# Swaps in an antibody Fv against the dematin HP domain

The target is the HP domain of human dematin.

Target sequence: VLEQKIYPYEMLVVTNKGRTKLPPGVDRMRLERHLSAEDFSRVFAMSPEEFGKLALWKRNELKKKASLF

Starting Fv, with heavy chain (HC) and light chain (LC) each numbered sequentially: VH: EVQLVESGGGLVQPGGSLRLSCAASGFTLRDYQMNWVRQAPGKGLEWVGEIDPDSDDPTTHYAESVKGRFTISRDDSKNSLYLQMNSLKTEDTAVYYCARIPYISDGSGYYTYYMDPWGQGTTVTVSS VL: DIVMTQTPLSLSVTPGQPASISCKSSQSLVSEFYGTRLNWVLQKPGQSPQRLIYEASKRDSGVPDRFSGSGSGTDFTLKISRVEAEDVGVYYCMQLYDLSTFGQGTKLEIK

Predicted starting complex, target first:
């Protein structure tokens, strides 16, 4: 497992139309991996472990609702 | 043409190990969620596990029956999917298929299209 | 785990007659953005499985229109309007809602 660079949630949000500039070293397909544990819990209302047990489509659905996809 | 070709099956004793390969052509394997499915002789289909698209550290999930013993991996330079099987049991005897799942990750997260191929299968026999 | 229950498990059909296969899931397979998480798969004798229907009702490329899928939430049906000899095999429903599981299979034979 590679160490991930952590950014505040607000820096990772993707707007619906315009291209949002993302911080350096961000995996656009895995924006949620750049959240602190605190932000992750606040945004998804579950732990990263619980989130990781979800099917891909469910993870993507939650990310879309949080503007992280 | 989109194809999946499994290989690496064979006869192995209980407790042994075997690595299955799945070579993809006609599409970039990394762009899709990929699966292993098996079928024991005379039985129905059983999902084995899956690997997420588009990551150097992709999420994997496994059926409870194989968790801890089997590992799915991908080699993007060879456009190939692998199933490493350790601590094999006679219950693991089956034809193993790789399959592409209908969800396509093309950077947009939408289903834009798919043809959902299954490979021809490779046979694993675990017996003493 | 989501249990997928198929009925009947075996079906013998006169050529040219319709066939219907039922699949019930132990919970809803509906998603907000990604359709109904239900596929139908056919395994013809001596062949690898092939997908027939995705998202409960959409035919895969090359699948004849005599195959149709329908269903709501937990109750799904695969219909073949006129069975042909090439349709023999085992039909599986497969959920993709929570780490895939398959129904037990329905063996279709020509009588």
């Amino acid at each position: 497992v590679l160490e991930q660079k952590i950014y505040p949630y607000e820096m990772l949000v993707v707007t619906n139309k315009g291209r949002t500039k993302l911080p350096p070293g961000v995996d656009r397909m895995r924006l949620e991996r750049h959240l602190s544990a605190e932000d992750f819990s606040r945004v998804f209302a579950m732990s990263p472990e619980e989130f990781g047990k979800l099917a891909l489509w469910k993870r993507n659905e939650l990310k879309k609702k949080a503007s992280l996809f | 043409e989109v194809q999946l070709v499994e290989s690496g099956g064979g006869l192995v004793q209980p407790g042994g190990s075997l690595r299955l390969s799945c070579a993809a052509s006609g599409f970039t394997l990394r762009d899709y969620q990929m699966n292993w499915v098996r079928q024991a002789p005379g039985k129905g289909l059983e999902w084995v596990g899956e690997i997420d698209p588009d990551s150097d550290d992709p999420t994997t999930h496994y059926a409870e029956s194989v968790k801890g013993r089997f590992t799915i991996s991908r080699d993007d330079s060879k456009n190939s999917l692998y199933l490493q099987m350790n601590s094999l049991k006679t219950e693991d005897t089956a034809v193993y298929y790789c399959a592409r799942i209908p969800y396509i990750s093309d950077g947009s997260g939408y289903y834009t299209y798919y043809m959902d191929p299954w490979g021809q299968g490779t046979t694993v026999t675990v017996s003493s | 785990d989501i249990v997928m229950t198929q009925t009947p498990l075996s079906l013998s059909v006169t050529p040219g007659q319709p066939a219907s296969i039922s699949c019930k899931s132990s919970q809803s397979l509906v998603s907000e953005f990604y359709g109904t998480r239900l596929n139908w798969v056919l395994q013809k004798p001596g062949q690898s499985p092939q997908r027939l229907i995705y998202e409960a009702s959409k035919r895969d490329s090359g699948v004849p229109d005599r195959f149709s899928g329908s269903g709501s939430g937990t109750d799904f049906t695969l219909k073949i309007s006129r069975v042909e000899a090439e349709d023999v095999g085992v039909y599986y429903c497969m959920q993709l809602y929570d780490l895939s599981t398959f129904g037990q299979g329905t063996k279709l034979e020509i009588k």

All structures and effects on binding here are computed, not measured, and reflect how a structure prediction model judges the interface.

## Mutant 1: tyrosine in place of HC Thr59

The swap lies in CDR-H2, where HC Thr59 has no assignable contacts because the starting design does not dock reliably. Tyrosine is predicted to be advantageous, and this becomes the best design so far. The ring rests against target Gly52 and Arg59. Glycine leaves a helix surface open to a flat side chain, which may help anchor the Fv.

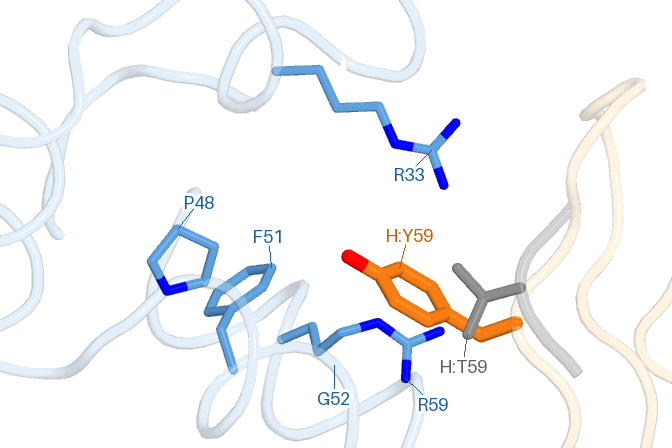
Tyrosine (orange) in place of HC Thr59 (gray), with target Arg33, Pro48, Phe51, Gly52 and Arg59 in blue. Each close-up shows one of several predicted models, with close polar atoms joined by dashes; the text follows the consensus of the predictions, so the two can differ.

## Mutant 2: threonine in place of HC Tyr59 and LC Tyr97, valine in place of LC Tyr34

HC Tyr59 touches target Gly52 and Arg59, and LC Tyr34 (CDR-L1) meets target Trp57 and Glu61. LC Tyr97 (CDR-L3) lies against target Trp57 and Lys58, with a backbone hydrogen bond to the former. The predicted effect is strongly negative, and the swaps are dropped. No dependable pose remains, plausibly because three contacting rings disappear together.

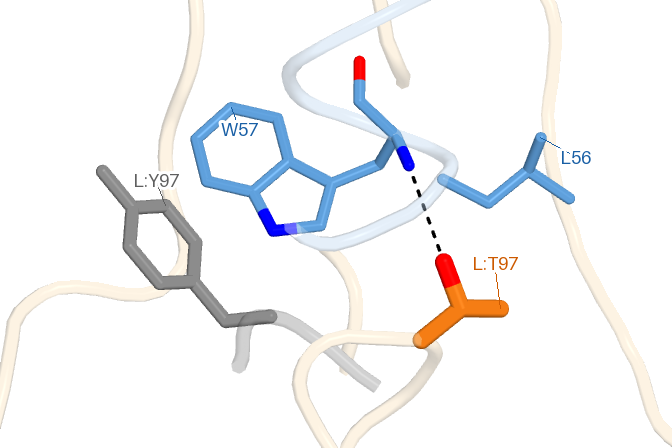
Threonine in place of LC Tyr97, with target Leu56 and Trp57 and the old binder overlaid on the new pose.

## Mutant 3: leucine in place of HC Ile104

HC Ile104 in CDR-H3 has no consistent target contact. Leucine is predicted to be tolerated but is not kept. It reaches target Leu56 and Trp57, while contacts shift elsewhere: HC Asp106 gains a salt bridge to target Lys64, and HC Gln33 leaves target Leu56. Gains and losses may cancel.

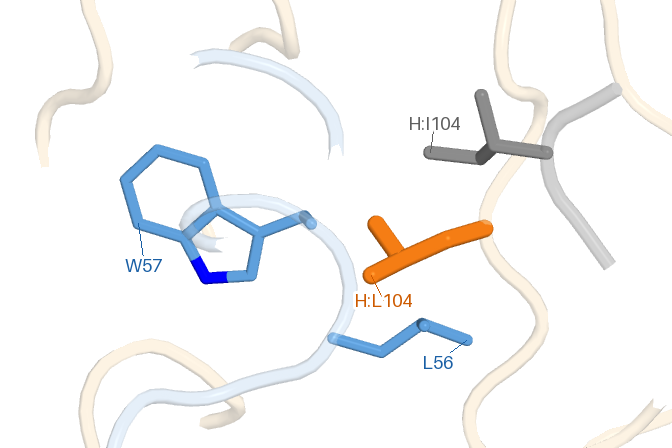
Leucine in place of HC Ile104, with target Leu56 and Trp57 and the old binder overlaid on the new pose.

## Mutant 4: glycine in place of HC Pro53 and HC Ser55

In CDR-H2, HC Pro53 touches target Leu56 and makes a backbone hydrogen bond to target Arg30, while HC Ser55 hydrogen-bonds to target Arg33. The calculation is indifferent, so neither swap stays. HC Gly53 loses contact, but HC Asp54, Gly55 and Asp56 form backbone hydrogen bonds with target Arg30, suggesting that a more flexible loop compensates.

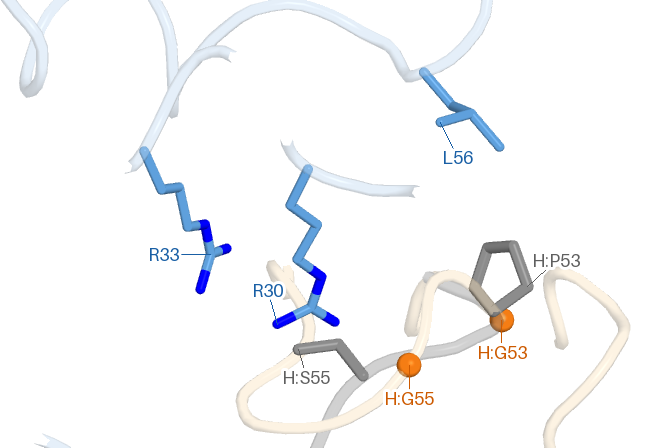
Glycine in place of HC Pro53 and Ser55, with target Arg30, Arg33 and Leu56.

## Mutant 5: methionine in place of HC Pro53, asparagine in place of HC Tyr59, valine in place of HC Ile104

The proline contacts target Arg30 and Leu56, the tyrosine covers target Gly52 and Arg59, and the isoleucine has no regular partner. The calculation disfavors this set, which is discarded. HC Met53 preserves the proline's contacts, and HC Val104 remains unengaged. HC Asn59 hydrogen-bonds to the backbone of target Gly52 but lacks the ring's packing, the likeliest cost, though it is not isolated here.

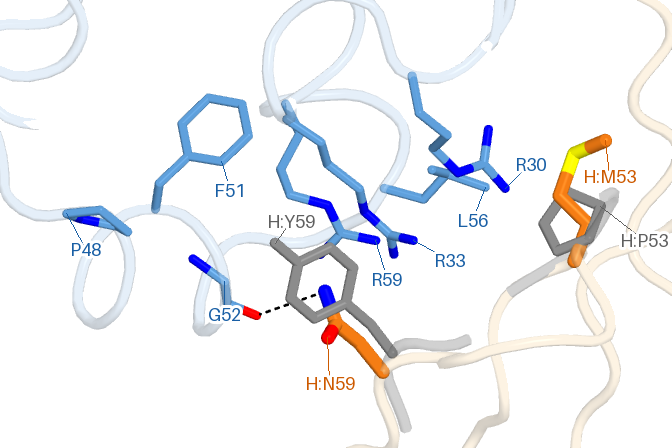
Asparagine in place of HC Tyr59 and methionine in place of HC Pro53, with target Arg30, Gly52, Leu56 and Arg59.

## Mutant 6: glutamate in place of HC Asp54

HC Asp54 in CDR-H2 sits against target Met29. The predicted effect is neutral, and aspartate stays. Glutamate makes a backbone hydrogen bond to target Arg30, and HC Tyr103 and Tyr111 reach target Phe69, while HC His61 leaves target Lys53. Either acid apparently fits.

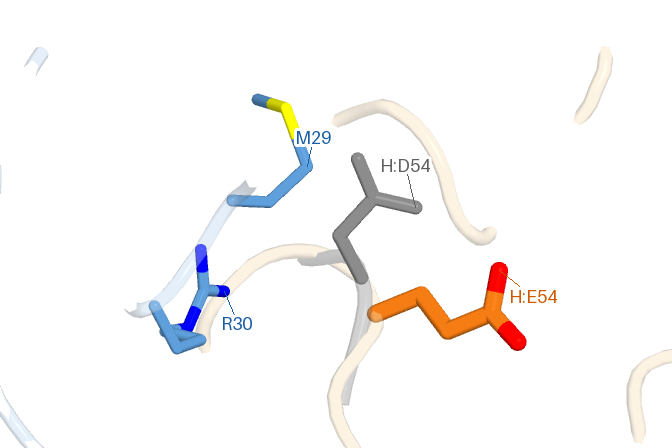
Glutamate in place of HC Asp54, with target Met29 and Arg30.

## Mutant 7: serine in place of LC Tyr97

LC Tyr97 contacts target Trp57 and Lys58. Serine is predicted to be damaging and is set aside. The Fv no longer docks with confidence, suggesting that a small hydroxyl side chain cannot replace the ring's broad surface.

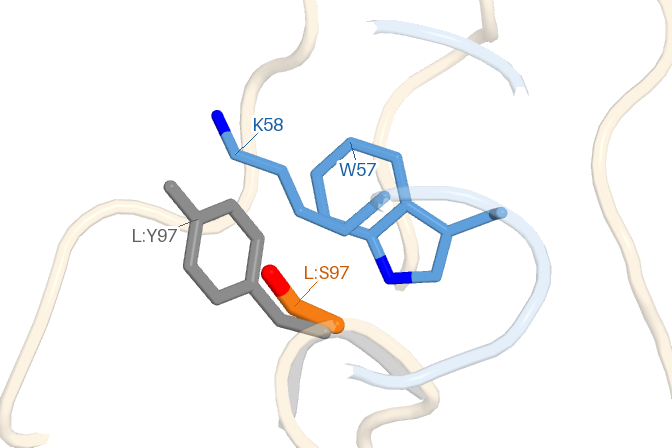
Serine in place of LC Tyr97, with target Trp57 and Lys58.

## Mutant 8: tryptophan in place of HC Asp106, tyrosine in place of LC Glu32, glutamine in place of LC Tyr34

HC Asp106 (CDR-H3) has no stable contact. LC Glu32 (CDR-L1) forms a salt bridge with target Lys65 and a backbone hydrogen bond with the like-charged target Glu61. LC Tyr34 touches target Trp57 and Glu61. The predicted effect is negative, and nothing is retained. The pose becomes uncertain, perhaps through loss of the salt bridge or the original ring, though the swaps cannot be separated.

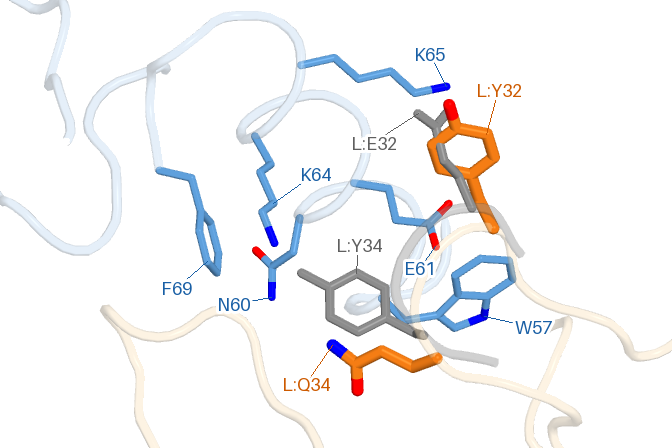
Tyrosine in place of LC Glu32 and glutamine in place of LC Tyr34, with target Trp57, Glu61 and Lys65.

## Mutant 9: tyrosine in place of HC Ser105, histidine in place of LC Ser31

HC Ser105 (CDR-H3) lacks a regular partner, whereas LC Ser31 (CDR-L1) lies against target Trp57. The pair is strongly disfavored by the calculation and is dropped. No reliable pose emerges, and either larger side chain might crowd the interface.

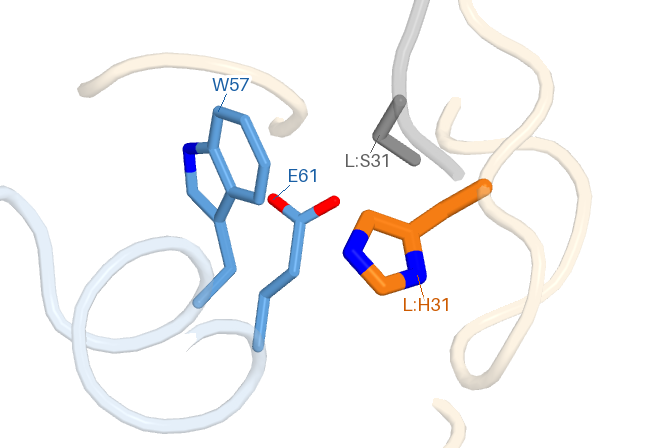
Histidine in place of LC Ser31, with target Trp57 and Glu61.

## Mutant 10: threonine in place of HC Ile104, methionine in place of HC Tyr113

Within CDR-H3, HC Ile104 is unengaged, while HC Tyr113 touches target Trp57 and hydrogen-bonds to target Asn60. The swaps are predicted to be tolerated but are not adopted. Neither new residue holds a target contact. New hydrogen bonds from HC Asp57 and Tyr59 to target Arg30 may offset the loss.

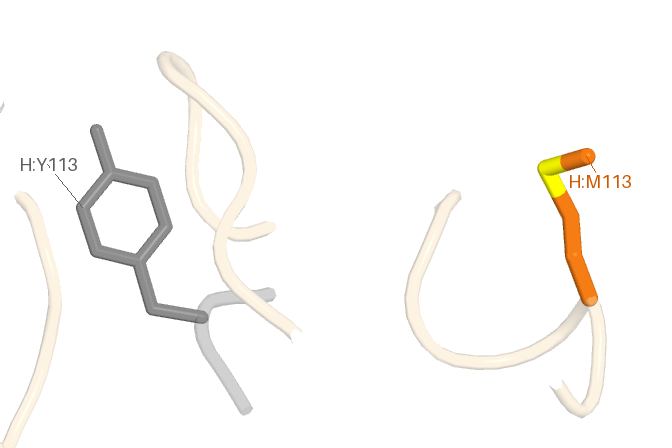
Methionine in place of HC Tyr113, with the old binder overlaid on the new pose and no target residue near enough to draw.

## Mutant 11: tryptophan in place of HC Asp52 and LC Leu96, leucine in place of HC Pro53

HC Asp52 (CDR-H2) forms a salt bridge with target Arg59, and HC Pro53 contacts target Arg30 and Leu56. LC Leu96 (CDR-L3) has a backbone hydrogen bond to target Trp57. The combination is predicted to be severely damaging and is discarded. Docking becomes unreliable, possibly because a charge pair is removed and bulky rings enter close-fitting sites.

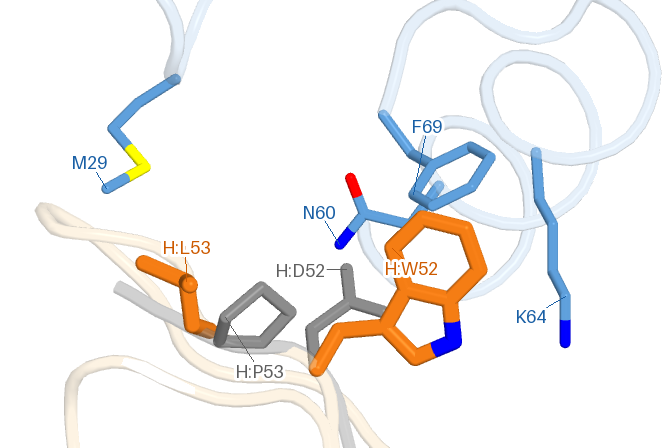
Tryptophan in place of HC Asp52 and leucine in place of HC Pro53, with target Met29, Asn60, Lys64 and Phe69 and the old binder overlaid on the new pose.

## Mutant 12: arginine in place of HC Ile101, lysine in place of HC Tyr114

Neither original CDR-H3 residue consistently touches the target. The predicted effect is slightly positive, making this the best design so far. The new residues also lack steady partners, so contacts do not explain the small gain.

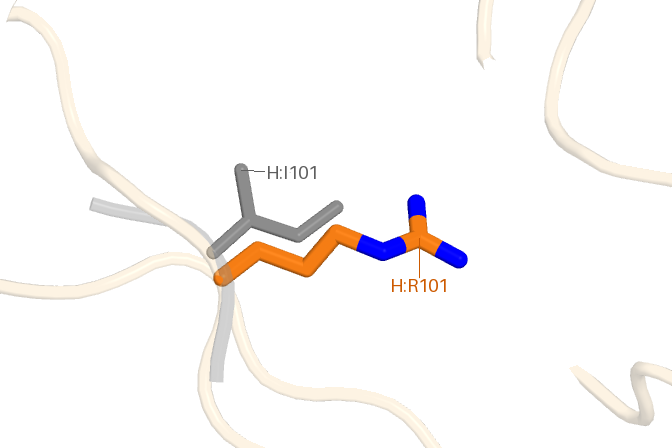
Arginine in place of HC Ile101, with no target residue near enough to draw.

## Mutant 13: tryptophan in place of LC Tyr34

LC Tyr34 now touches target Trp57, Asn60 and Glu61. The calculation finds little difference, and tyrosine stays. Tryptophan keeps the first two contacts, hydrogen-bonds to the backbone of target Trp57, and trades target Glu61 for Lys64 and Phe69. Either aromatic seems able to cover this surface.

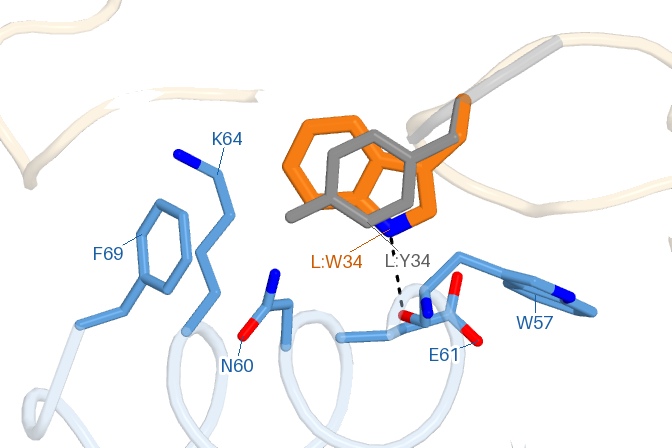
Tryptophan in place of LC Tyr34, with target Trp57, Asn60, Glu61, Lys64 and Phe69.

## Mutant 14: valine in place of LC Tyr97

LC Tyr97 still spans target Trp57 and Lys58. Valine has a negative predicted effect and is not kept. It retains the packing and backbone hydrogen bond with target Trp57 but misses Lys58. Together with the serine result, this suggests that the ring's reach matters.

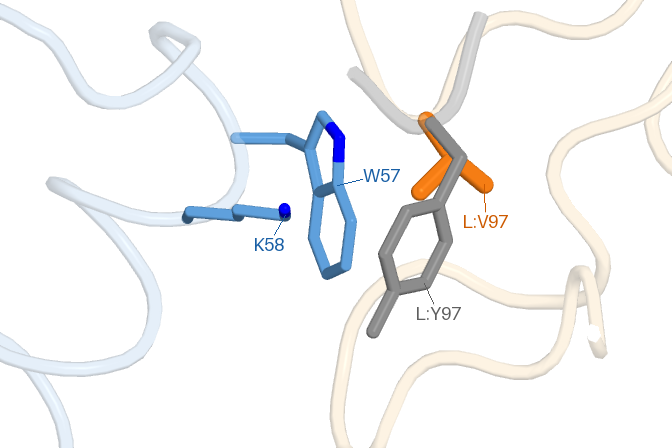
Valine in place of LC Tyr97, with target Trp57 and Lys58.

## Mutant 15: glutamate in place of HC Gln33, leucine in place of HC Ile104, glycine in place of HC Ser105

HC Gln33 (CDR-H1) touches target Leu56, HC Ile104 now grazes target Trp57, Asn60 and Phe69, and HC Ser105 is unengaged. Favored by the calculation, this mutant becomes the best design so far. HC Glu33 stays on target Leu56, HC Leu104 settles against target Leu56 and Trp57, and HC Gly105 brushes target Asn60 and Phe69. Hydrophobic packing may help, but leucine alone is neutral in mutant 3, so the accompanying swaps or the changed background probably contribute.

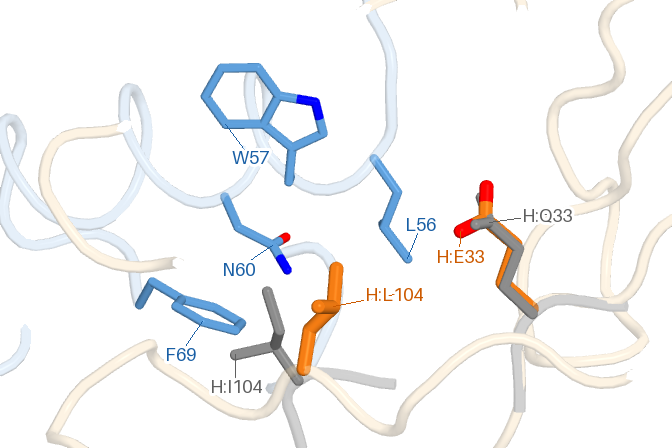
Leucine in place of HC Ile104 and glutamate in place of HC Gln33, with target Leu56, Trp57, Asn60 and Phe69.

## Mutant 16: tyrosine in place of HC Asp57, glutamate in place of HC Gly105, methionine in place of LC Arg37

HC Asp57 (CDR-H2) makes a backbone hydrogen bond to target Arg33, HC Gly105 skims target Asn60 and Phe69, and LC Arg37 (CDR-L1) meets target Trp57. The calculation strongly disfavors the set, which is dropped. The new residues still contact target Arg33, Phe69 and Trp57, respectively. However, HC Glu33 and Leu104 lose their packing, and HC Asp56 approaches the like-charged target Asp27. These shifts may explain the decline, without singling out one swap.

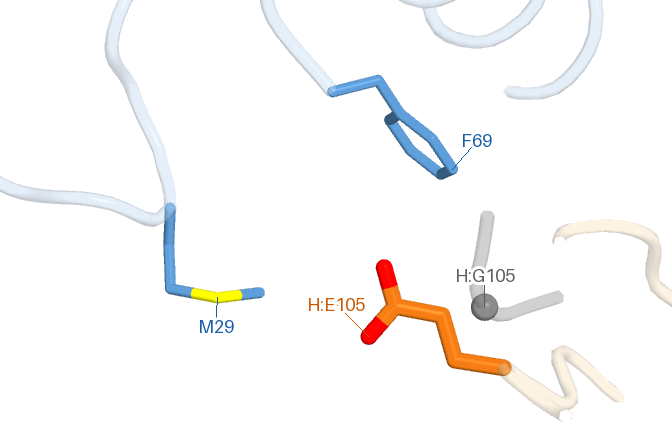
Glutamate in place of HC Gly105, with target Met29 and Phe69.

## The resulting design and what the predictions favor

Mutant 15 is the overall best, carrying HC Glu33, Tyr59, Arg101, Leu104, Gly105 and Lys114 with an unchanged LC. The calculation strongly favors it over the start, although confidence in its interface is moderate.

Final sequence: VH: EVQLVESGGGLVQPGGSLRLSCAASGFTLRDYEMNWVRQAPGKGLEWVGEIDPDSDDPYTHYAESVKGRFTISRDDSKNSLYLQMNSLKTEDTAVYYCARRPYLGDGSGYYTYKMDPWGQGTTVTVSS VL: DIVMTQTPLSLSVTPGQPASISCKSSQSLVSEFYGTRLNWVLQKPGQSPQRLIYEASKRDSGVPDRFSGSGSGTDFTLKISRVEAEDVGVYYCMQLYDLSTFGQGTKLEIK

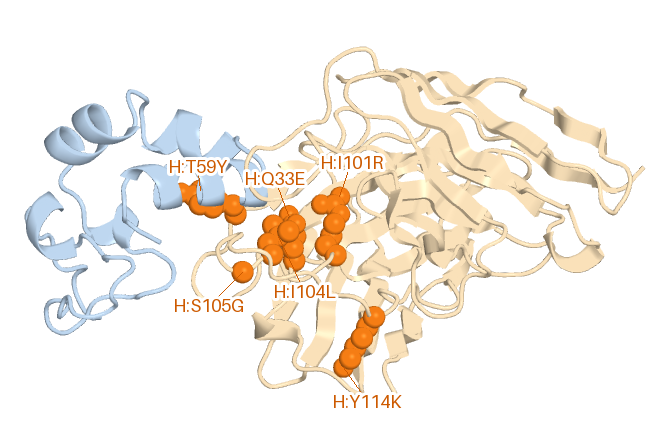
The whole complex, with the target pale blue, the binder pale orange and side chains that differ from the start as orange spheres.

The predictions favor a binder that surrounds the hydrophobic target residues Leu56 and Trp57. HC Glu33, Pro53 and Leu104 cover the leucine, while HC Leu104 and LC Ser31, Tyr34, Arg37 and Tyr97 enclose the tryptophan. The clearest preferences are for tyrosine at HC 59, against target Gly52 and Arg59, and at LC 97, reaching target Lys58. LC 34 accepts tyrosine or tryptophan.

Around this core, the modelled interface pairs HC Asp52 with target Arg59 and LC Glu32 with target Lys65, while HC 53 to 55 tolerate some variation. The predictions argue against shrinking the two key tyrosines. More tentatively, since the evidence comes from combined swaps, they also favor keeping those two acids and avoiding added bulk at LC 31, LC 96 and HC 105.